# Designing a minibinder against a bacterial MPN domain

A tyrosine, side by side with a phenylalanine on a loop, marked the binding site on the target, a bacterial MPN domain-containing protein.

Target sequence: MVQMSSDISERMMAHAQKEDPNECCGLLAGKDGIASEIYEITNLPSDDPSMVDLKVPADRTLRYVMDPKEQITAFKLMRENGTELVAIYHSHTHSPAYPSETDIRLAFYPDVHYLIVSLEDKNKPHIRAFRIIERKITEDKIVLTDTSNK

Starting 73-residue minibinder: QDIEELIKKFLEKYEKIIKEGFEDYPEDEIKKFFKKFREKAEKTEDIETFNEIFYSIFHEILKEYSKSFRKKR

Predicted starting complex, target first:
Amino acid sequence: MVQMSSDISERMMAHAQKEDPNECCGLLAGKDGIASEIYEITNLPSDDPSMVDLKVPADRTLRYVMDPKEQITAFKLMRENGTELVAIYHSHTHSPAYPSETDIRLAFYPDVHYLIVSLEDKNKPHIRAFRIIERKITEDKIVLTDTSNK
Amino acid sequence: QDIEELIKKFLEKYEKIIKEGFEDYPEDEIKKFFKKFREKAEKTEDIETFNEIFYSIFHEILKEYSKSFRKKR
């Protein structure tokens, strides 16, 4: 399972709604699988000077590429705070909360969760969490640490 | 056709991004990272494979950096 406060969960959904119709992305950090920090990261336009993906589609409603400088800054902060990467998140603005083929192929962190915020129903955003190990998907629970959990 | 030129521009951009972003990371370690990247990248003629190599190595240095400050200078 992956644990977080309701504030972090709400911030991920708000970030996805703010960037809609483009995909959003970011990082969660903490200790022992408990997310305590959120880093909202820019999804680069295809013509950005910092673009790191060759022949990336221009349409950000269908893909994301995290700004490499913002990723570097986030990892510097994790080191300063004594936290580690817990999860990577992005949104699907017109599809279910489930990893795409591209998401699976680019999952290089087998020991973190991949969180997907779906805005397929704009009135009911929701988040699902996955582990992706050797291209095999396992869904996991999200547990909110600041509720009594019904 | 222009894959080799794209790779060359890409390597130059990445070196700049990493060097500027990790200014407190030892320059020798950054050179080793890019030597390893060049060796793997020069053997590919496929853009998708090149991107995968970059993402893998970029994530590797991010993880190493987050841990190395406590163990290295």

All structures and binding outcomes described here were computed predictions, not measurements.

At the start, binder helix 3 ran across that aromatic pair, target F108 and Y109, and a target helix bearing P68, I72 and F75. Target R105 and R79 supplied positive charge at either end, while binder helices 1 and 3 both reached the target segment from P49 to K55. Each trial changed binder residues in the running best, initially the starting design, and was compared with it.

## Trial 1

The changes were D to Y at position 24 and N to Y at position 51. D24 had formed a salt bridge with target R79, and N51 had hydrogen-bonded to target D53 and the L54 backbone.

The design ranked worse and was dropped. Y51 found backbone hydrogen bonds along target L54 to V56, but Y24 held no lasting contact. The new bonds may not have repaid the lost charge pair.

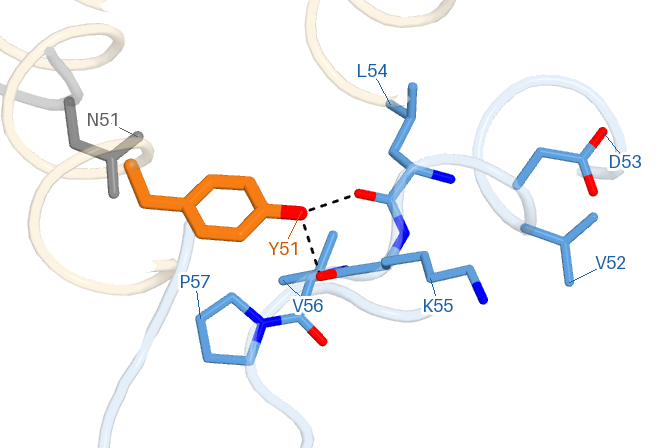
N to Y at position 51 beside target V52 to P57, with the old side chain gray, the new one orange and target residues blue. The close-ups each come from a single predicted structure, whose polar contacts are dashed; the text counts only contacts that most of the models share.

## Trial 2

This trial combined I to L at position 18, E to K at position 20 and F to Q at position 69. I18 had grazed target I72, E20 had no regular partner, and F69 had rested against target R79.

Computed binding went down. L18 settled against target I72 and K20 stayed unengaged, while Q69 let go of target R79. Hydrogen bonds from binder N51 and Y55 to target D53 also vanished, possibly adding to the cost.

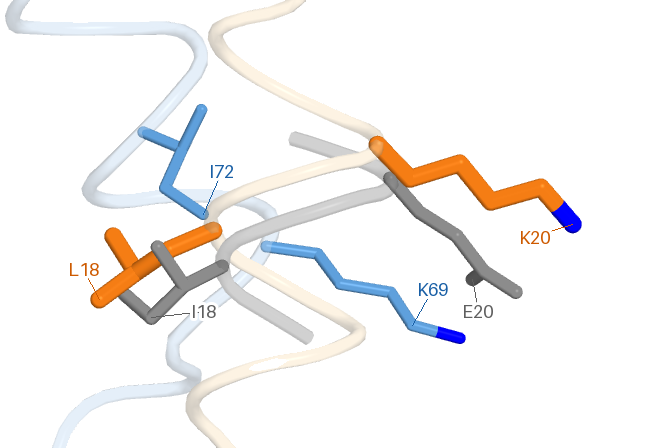
I to L at position 18 and E to K at position 20, near target K69 and I72.

## Trial 3

D to E at position 24 came with S to N at position 56 and L to I at position 62. The old residues had contacted, respectively, target R79, target F108, and target Q71, I72 and F75.

The design ranked far worse, and its placement on the target was too uncertain to read contacts. Isoleucine branches close to the backbone and may have fitted poorly, but no single change could be blamed.

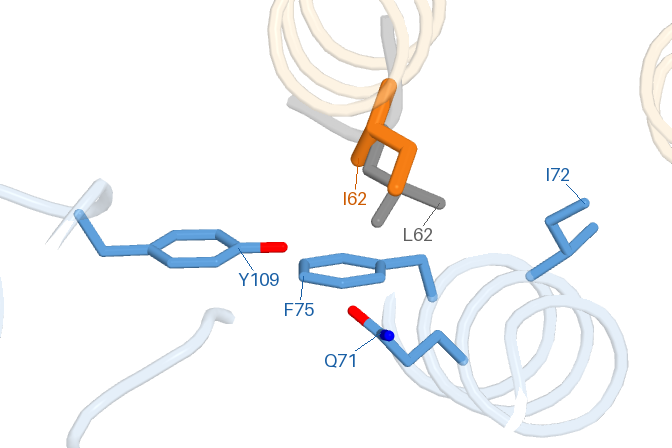
L to I at position 62, with target Q71, I72, F75 and Y109.

## Trial 4

Next came F to L at position 22 and N to V at position 51. F22 had leaned on target I72 and K76, and N51 had bonded to target D53 and L54.

Computed binding was essentially unchanged, so the starting design stayed. L22 kept both partners, suggesting that a ring was unnecessary there. V51 traded hydrogen bonds for nonpolar contact with target L54, and binder E52 lost its salt bridge to target R105.

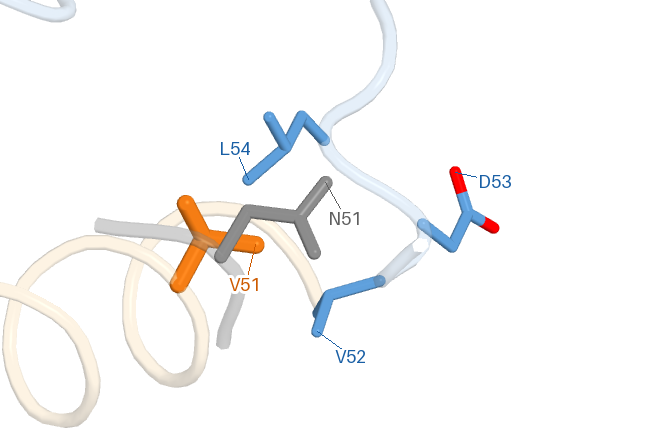
N to V at position 51, with target V52, D53 and L54.

## Trial 5

The changes were Y to L at position 14, F to L at position 54 and H to Q at position 59. Binder Y14 and F54 had both touched target V52, and H59 had hydrogen-bonded to target Y109.

The modelled interface deteriorated sharply. Q59 bonded to target Q71 and Y109, but L14 only brushed target P68 and binder L54 had no stable contact. The smaller leucines probably left the surface around target V52 poorly covered.

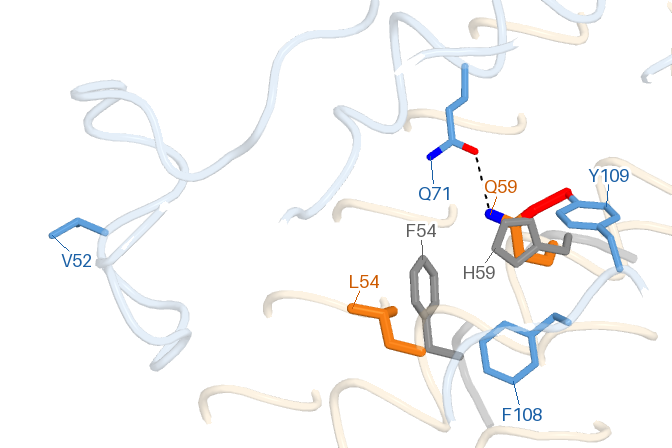
H to Q at position 59 and F to L at position 54, with target V52, Q71, F108 and Y109.

## Trial 6

L to I at position 6 was paired with F to Y at position 22. L6 had lain against target L54, and F22 against target I72 and K76.

Computed binding fell steeply, and no reliable arrangement of the complex emerged. With no contacts to inspect, the cost of these chemically modest changes went unexplained.

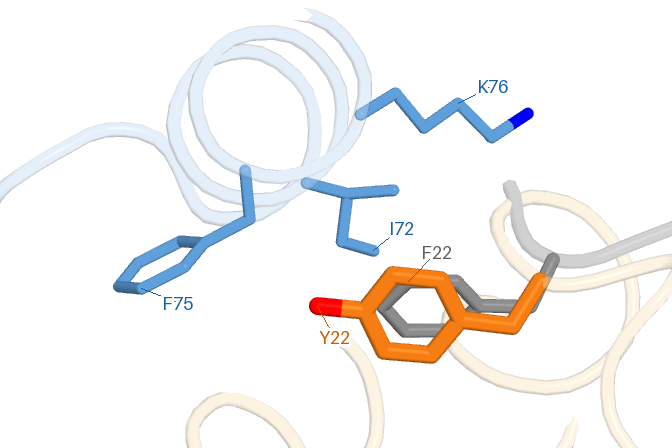
F to Y at position 22, with target I72, F75 and K76.

## Trial 7

This trial made F to L at position 22, D to E at position 24 and H to Q at position 59. F22 had touched target I72 and K76, D24 target R79, and H59 target Y109.

It ranked about level with the running best and was not adopted. L22 still met target I72, E24 kept the salt bridge, and Q59 stayed against target Y109. Each replacement apparently preserved its predecessor's main job.

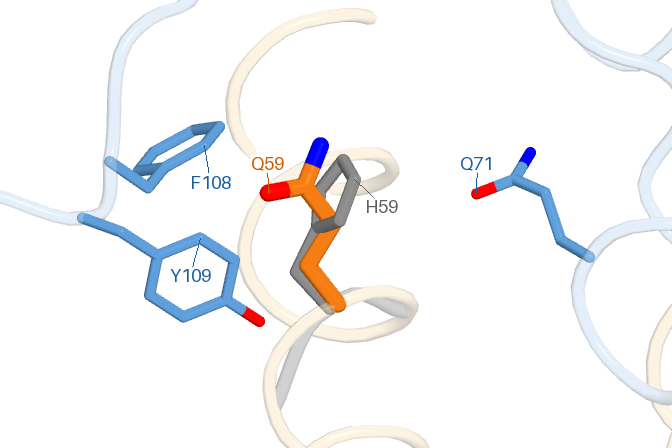
H to Q at position 59, with target Q71, F108 and Y109.

## Trial 8

The changes were E to K at position 52, Y to W at position 55 and F to W at position 69. E52 had paired with target R105, Y55 had contacted target D53, L106 and F108, and F69 had covered target R79.

Together they were expected to reduce affinity. K52 shifted to target F108, W55 lost the hydrogen bond to target D53, and W69 hardly reached target R79. Binder D24 also lost its salt bridge, so weaker charge pairing at both ends plausibly contributed.

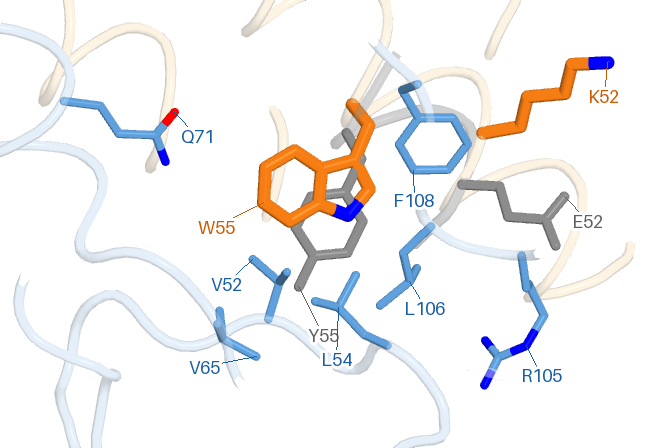
Y to W at position 55 and E to K at position 52, with target residues including L54, R105 and F108.

## Trial 9

E to K at position 52 returned, now with F to L at position 58. E52 had bridged to target R105, while F58 had sat among target P68, Q71 and I72.

The result ranked worse. K52 again lay on target F108, and L58 left the target helix, only skimming target Y109. Both a like charge near the arginine and lost nonpolar packing were possible causes.

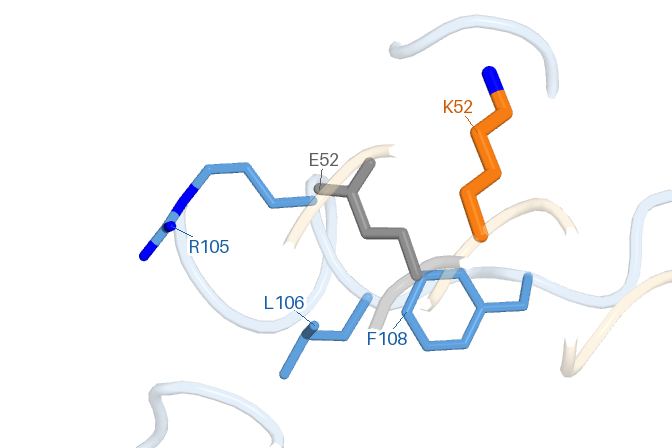
E to K at position 52, with target R105, L106 and F108.

## Trial 10

Two lysines were replaced: K to M at position 9 and K to Q at position 63. K9 had made no consistent contact, and K63 had rested on target Y109.

Computed binding went up, and this design became the running best. M9 lightly touched target L54, Q63 remained on target Y109, and binder K13 gained contact with target V52. These small shifts did not clearly explain the gain, though less positive charge may have suited a site rich in lysine and arginine.

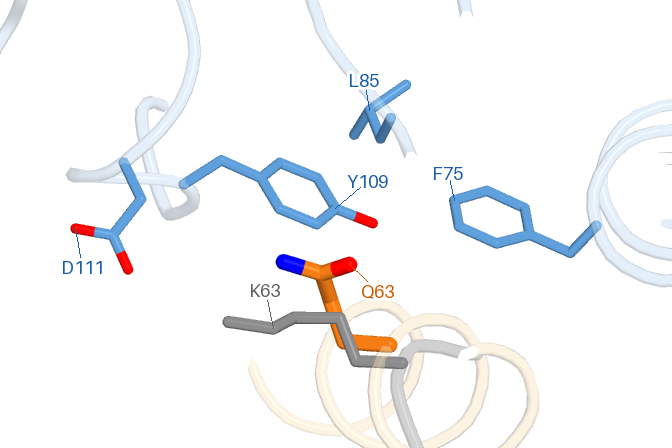
K to Q at position 63, with target F75, L85, Y109 and D111.

## Trial 11

The new running best received I to H at position 17, H to W at position 59 and L to Y at position 62. I17 had touched target K69, H59 the target's aromatic pair, and L62 target Q71, I72 and F75.

This version ranked far worse and could not be placed on the target with confidence. Larger rings at positions 59 and 62, one helical turn apart, may have crowded the interface.

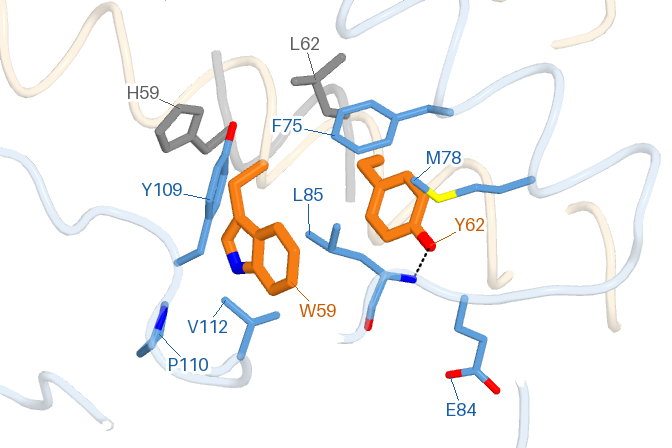
L to Y at position 62 and H to W at position 59, with target residues including F75, M78 and Y109.

## Trial 12

The changes were G to E at position 21, N to Y at position 51 and E to L at position 52. The G21 backbone had bonded to target K76, N51 to target D53 and L54, and E52 had paired with target R105.

A large loss of affinity was predicted. E21 added a salt bridge to target K69, but Y51 made no hydrogen bonds and L52 moved to target F108. The polar contacts lost probably outweighed the one gained.

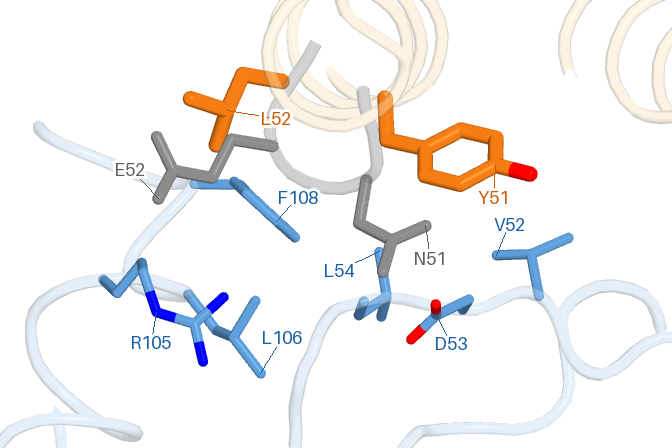
N to Y at position 51 and E to L at position 52, with target V52 to L54, R105, L106 and F108.

## Trial 13

N to V at position 51 was combined with H to Q at position 59. N51 had hydrogen-bonded to target D53 and L54, and H59 had lain against target F108 and Y109.

The modelled interface deteriorated. V51 kept only target L54, Q59 kept only target Y109, and binder Y55 lost its bond to target D53. Both changes had appeared in neutral trials, so their effects seemed to depend on the surrounding sequence.

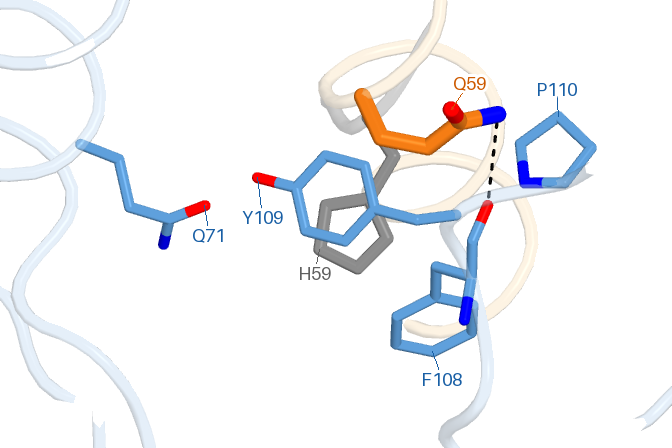
H to Q at position 59, with target Q71, F108, Y109 and P110.

## Trial 14

This trial made F to G at position 10, K to A at position 13 and F to G at position 69. F10 had touched target V52 and L54, K13 had bonded to the backbone of target P49 and M51, and F69 had contacted target R79.

The design ranked better, and all three changes were carried forward. A13 sat against target D53, while the glycines made only faint contact. Binder Y14 now reached target L54, and binder Y55 reached target V65. Removing bulk from helix 1 may have let the target loop settle differently, although no change was tested alone.

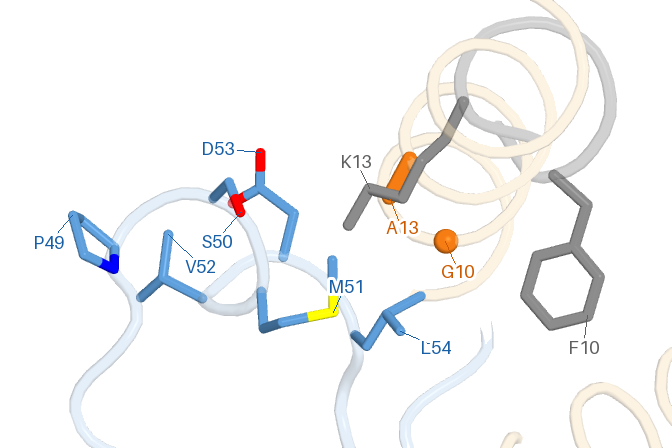
K to A at position 13 and F to G at position 10, with target P49 to L54.

## Trial 15

F to L at position 58 came with H to Q at position 59. F58 had contacted target P68, Q71 and I72, and H59 target F108 and Y109.

Computed binding dropped. Q59 kept both partners, but L58 no longer reached target Q71, and binder S68 lost a hydrogen bond to target R79. As in trial 9, leucine probably filled this space less well than phenylalanine.

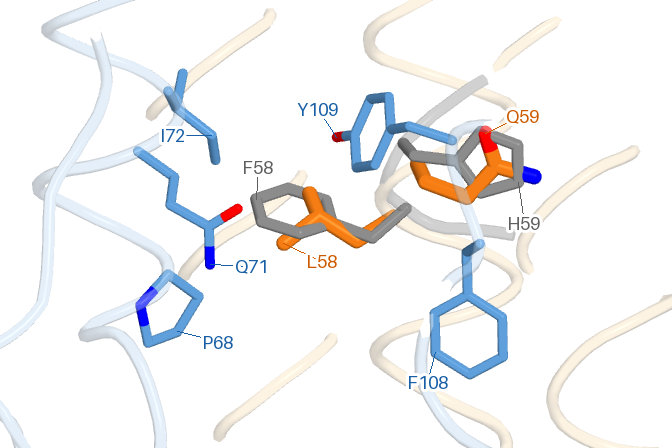
F to L at position 58 and H to Q at position 59, with target P68, Q71, I72, F108 and Y109.

## Trial 16

The changes were M to K at position 9, E to D at position 52 and Y to L at position 55. M9 had touched target D53, and E52 target R105 and L106. Y55 had lain against target V65 and F108 while bonding to the target M66 backbone.

The design ranked far worse. K9 still met target D53 and D52 kept the salt bridge, but L55 touched only target L106 and F108. Losing tyrosine's reach and hydroxyl was a likely contributor.

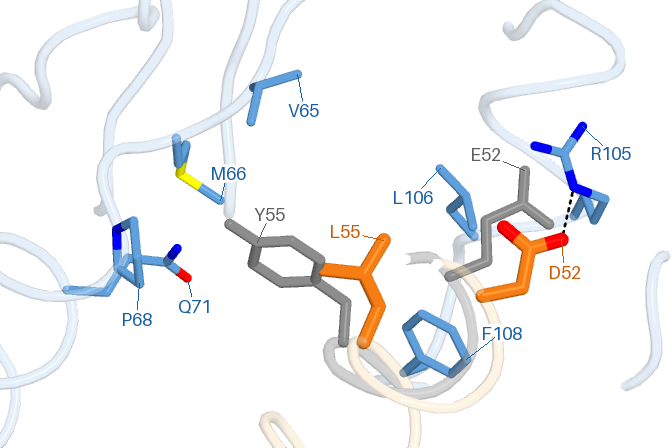
Y to L at position 55 and E to D at position 52, with target residues including V65, M66, R105 and F108.

## Trial 17

Y to Q at position 55 was paired with H to Q at position 59. Y55 had engaged target V65, M66 and F108, and H59 the target's aromatic pair.

These changes were expected to reduce affinity. Q59 retained its partners, whereas Q55 held only target F108. Although glutamine can form hydrogen bonds, it apparently could not span the distance to the target M66 backbone.

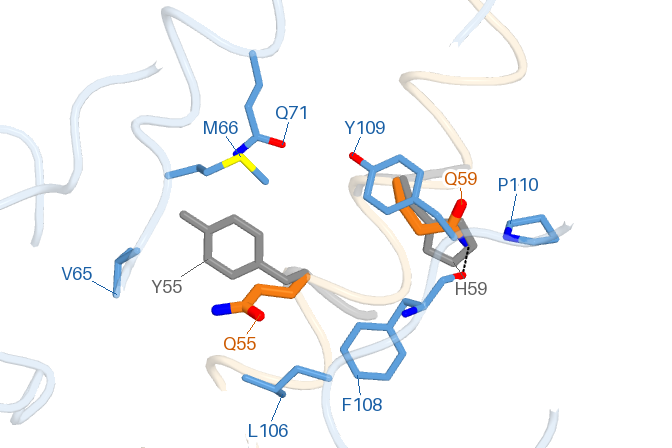
Y to Q at position 55 and H to Q at position 59, with target residues including V65, M66, F108 and Y109.

## What the target wanted from a binder

The best design came from trial 14 and ranked far better than the start. It carried M9 and Q63 from trial 10, plus G10, A13 and G69.

Final sequence: QDIEELIKMGLEAYEKIIKEGFEDYPEDEIKKFFKKFREKAEKTEDIETFNEIFYSIFHEILQEYSKSGRKKR

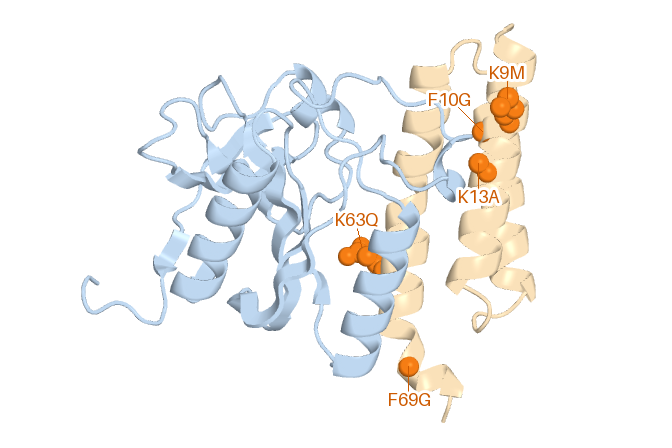
The final complex, with the target pale blue, the binder pale orange and side chains that differ from the start as orange spheres.

The predictions favored a largely aromatic core on binder helix 3: tyrosine at 55 reaching target V65, M66 and F108, phenylalanine at 54 and 58 near target P68, and leucine at 62 against target I72 and F75. Histidine at 59 covered the target's aromatic pair, and no design with glutamine there ranked better.

Around this core, they favored acidic side chains at binder positions 48 and 52 for target R105 and at 24 for target R79, with asparagine at 51 bonding to the target backbone. Small residues at 10, 13 and 69 were favored as a group, as were uncharged ones at 9 and 63, while binder Y14 stayed against the target loop.

Although changes were only tried in combination, the predictions argued against replacing binder Y55, shrinking the rings at 14, 54 and 58, removing the negative charge at 52, or putting larger rings at 51, 59 and 62.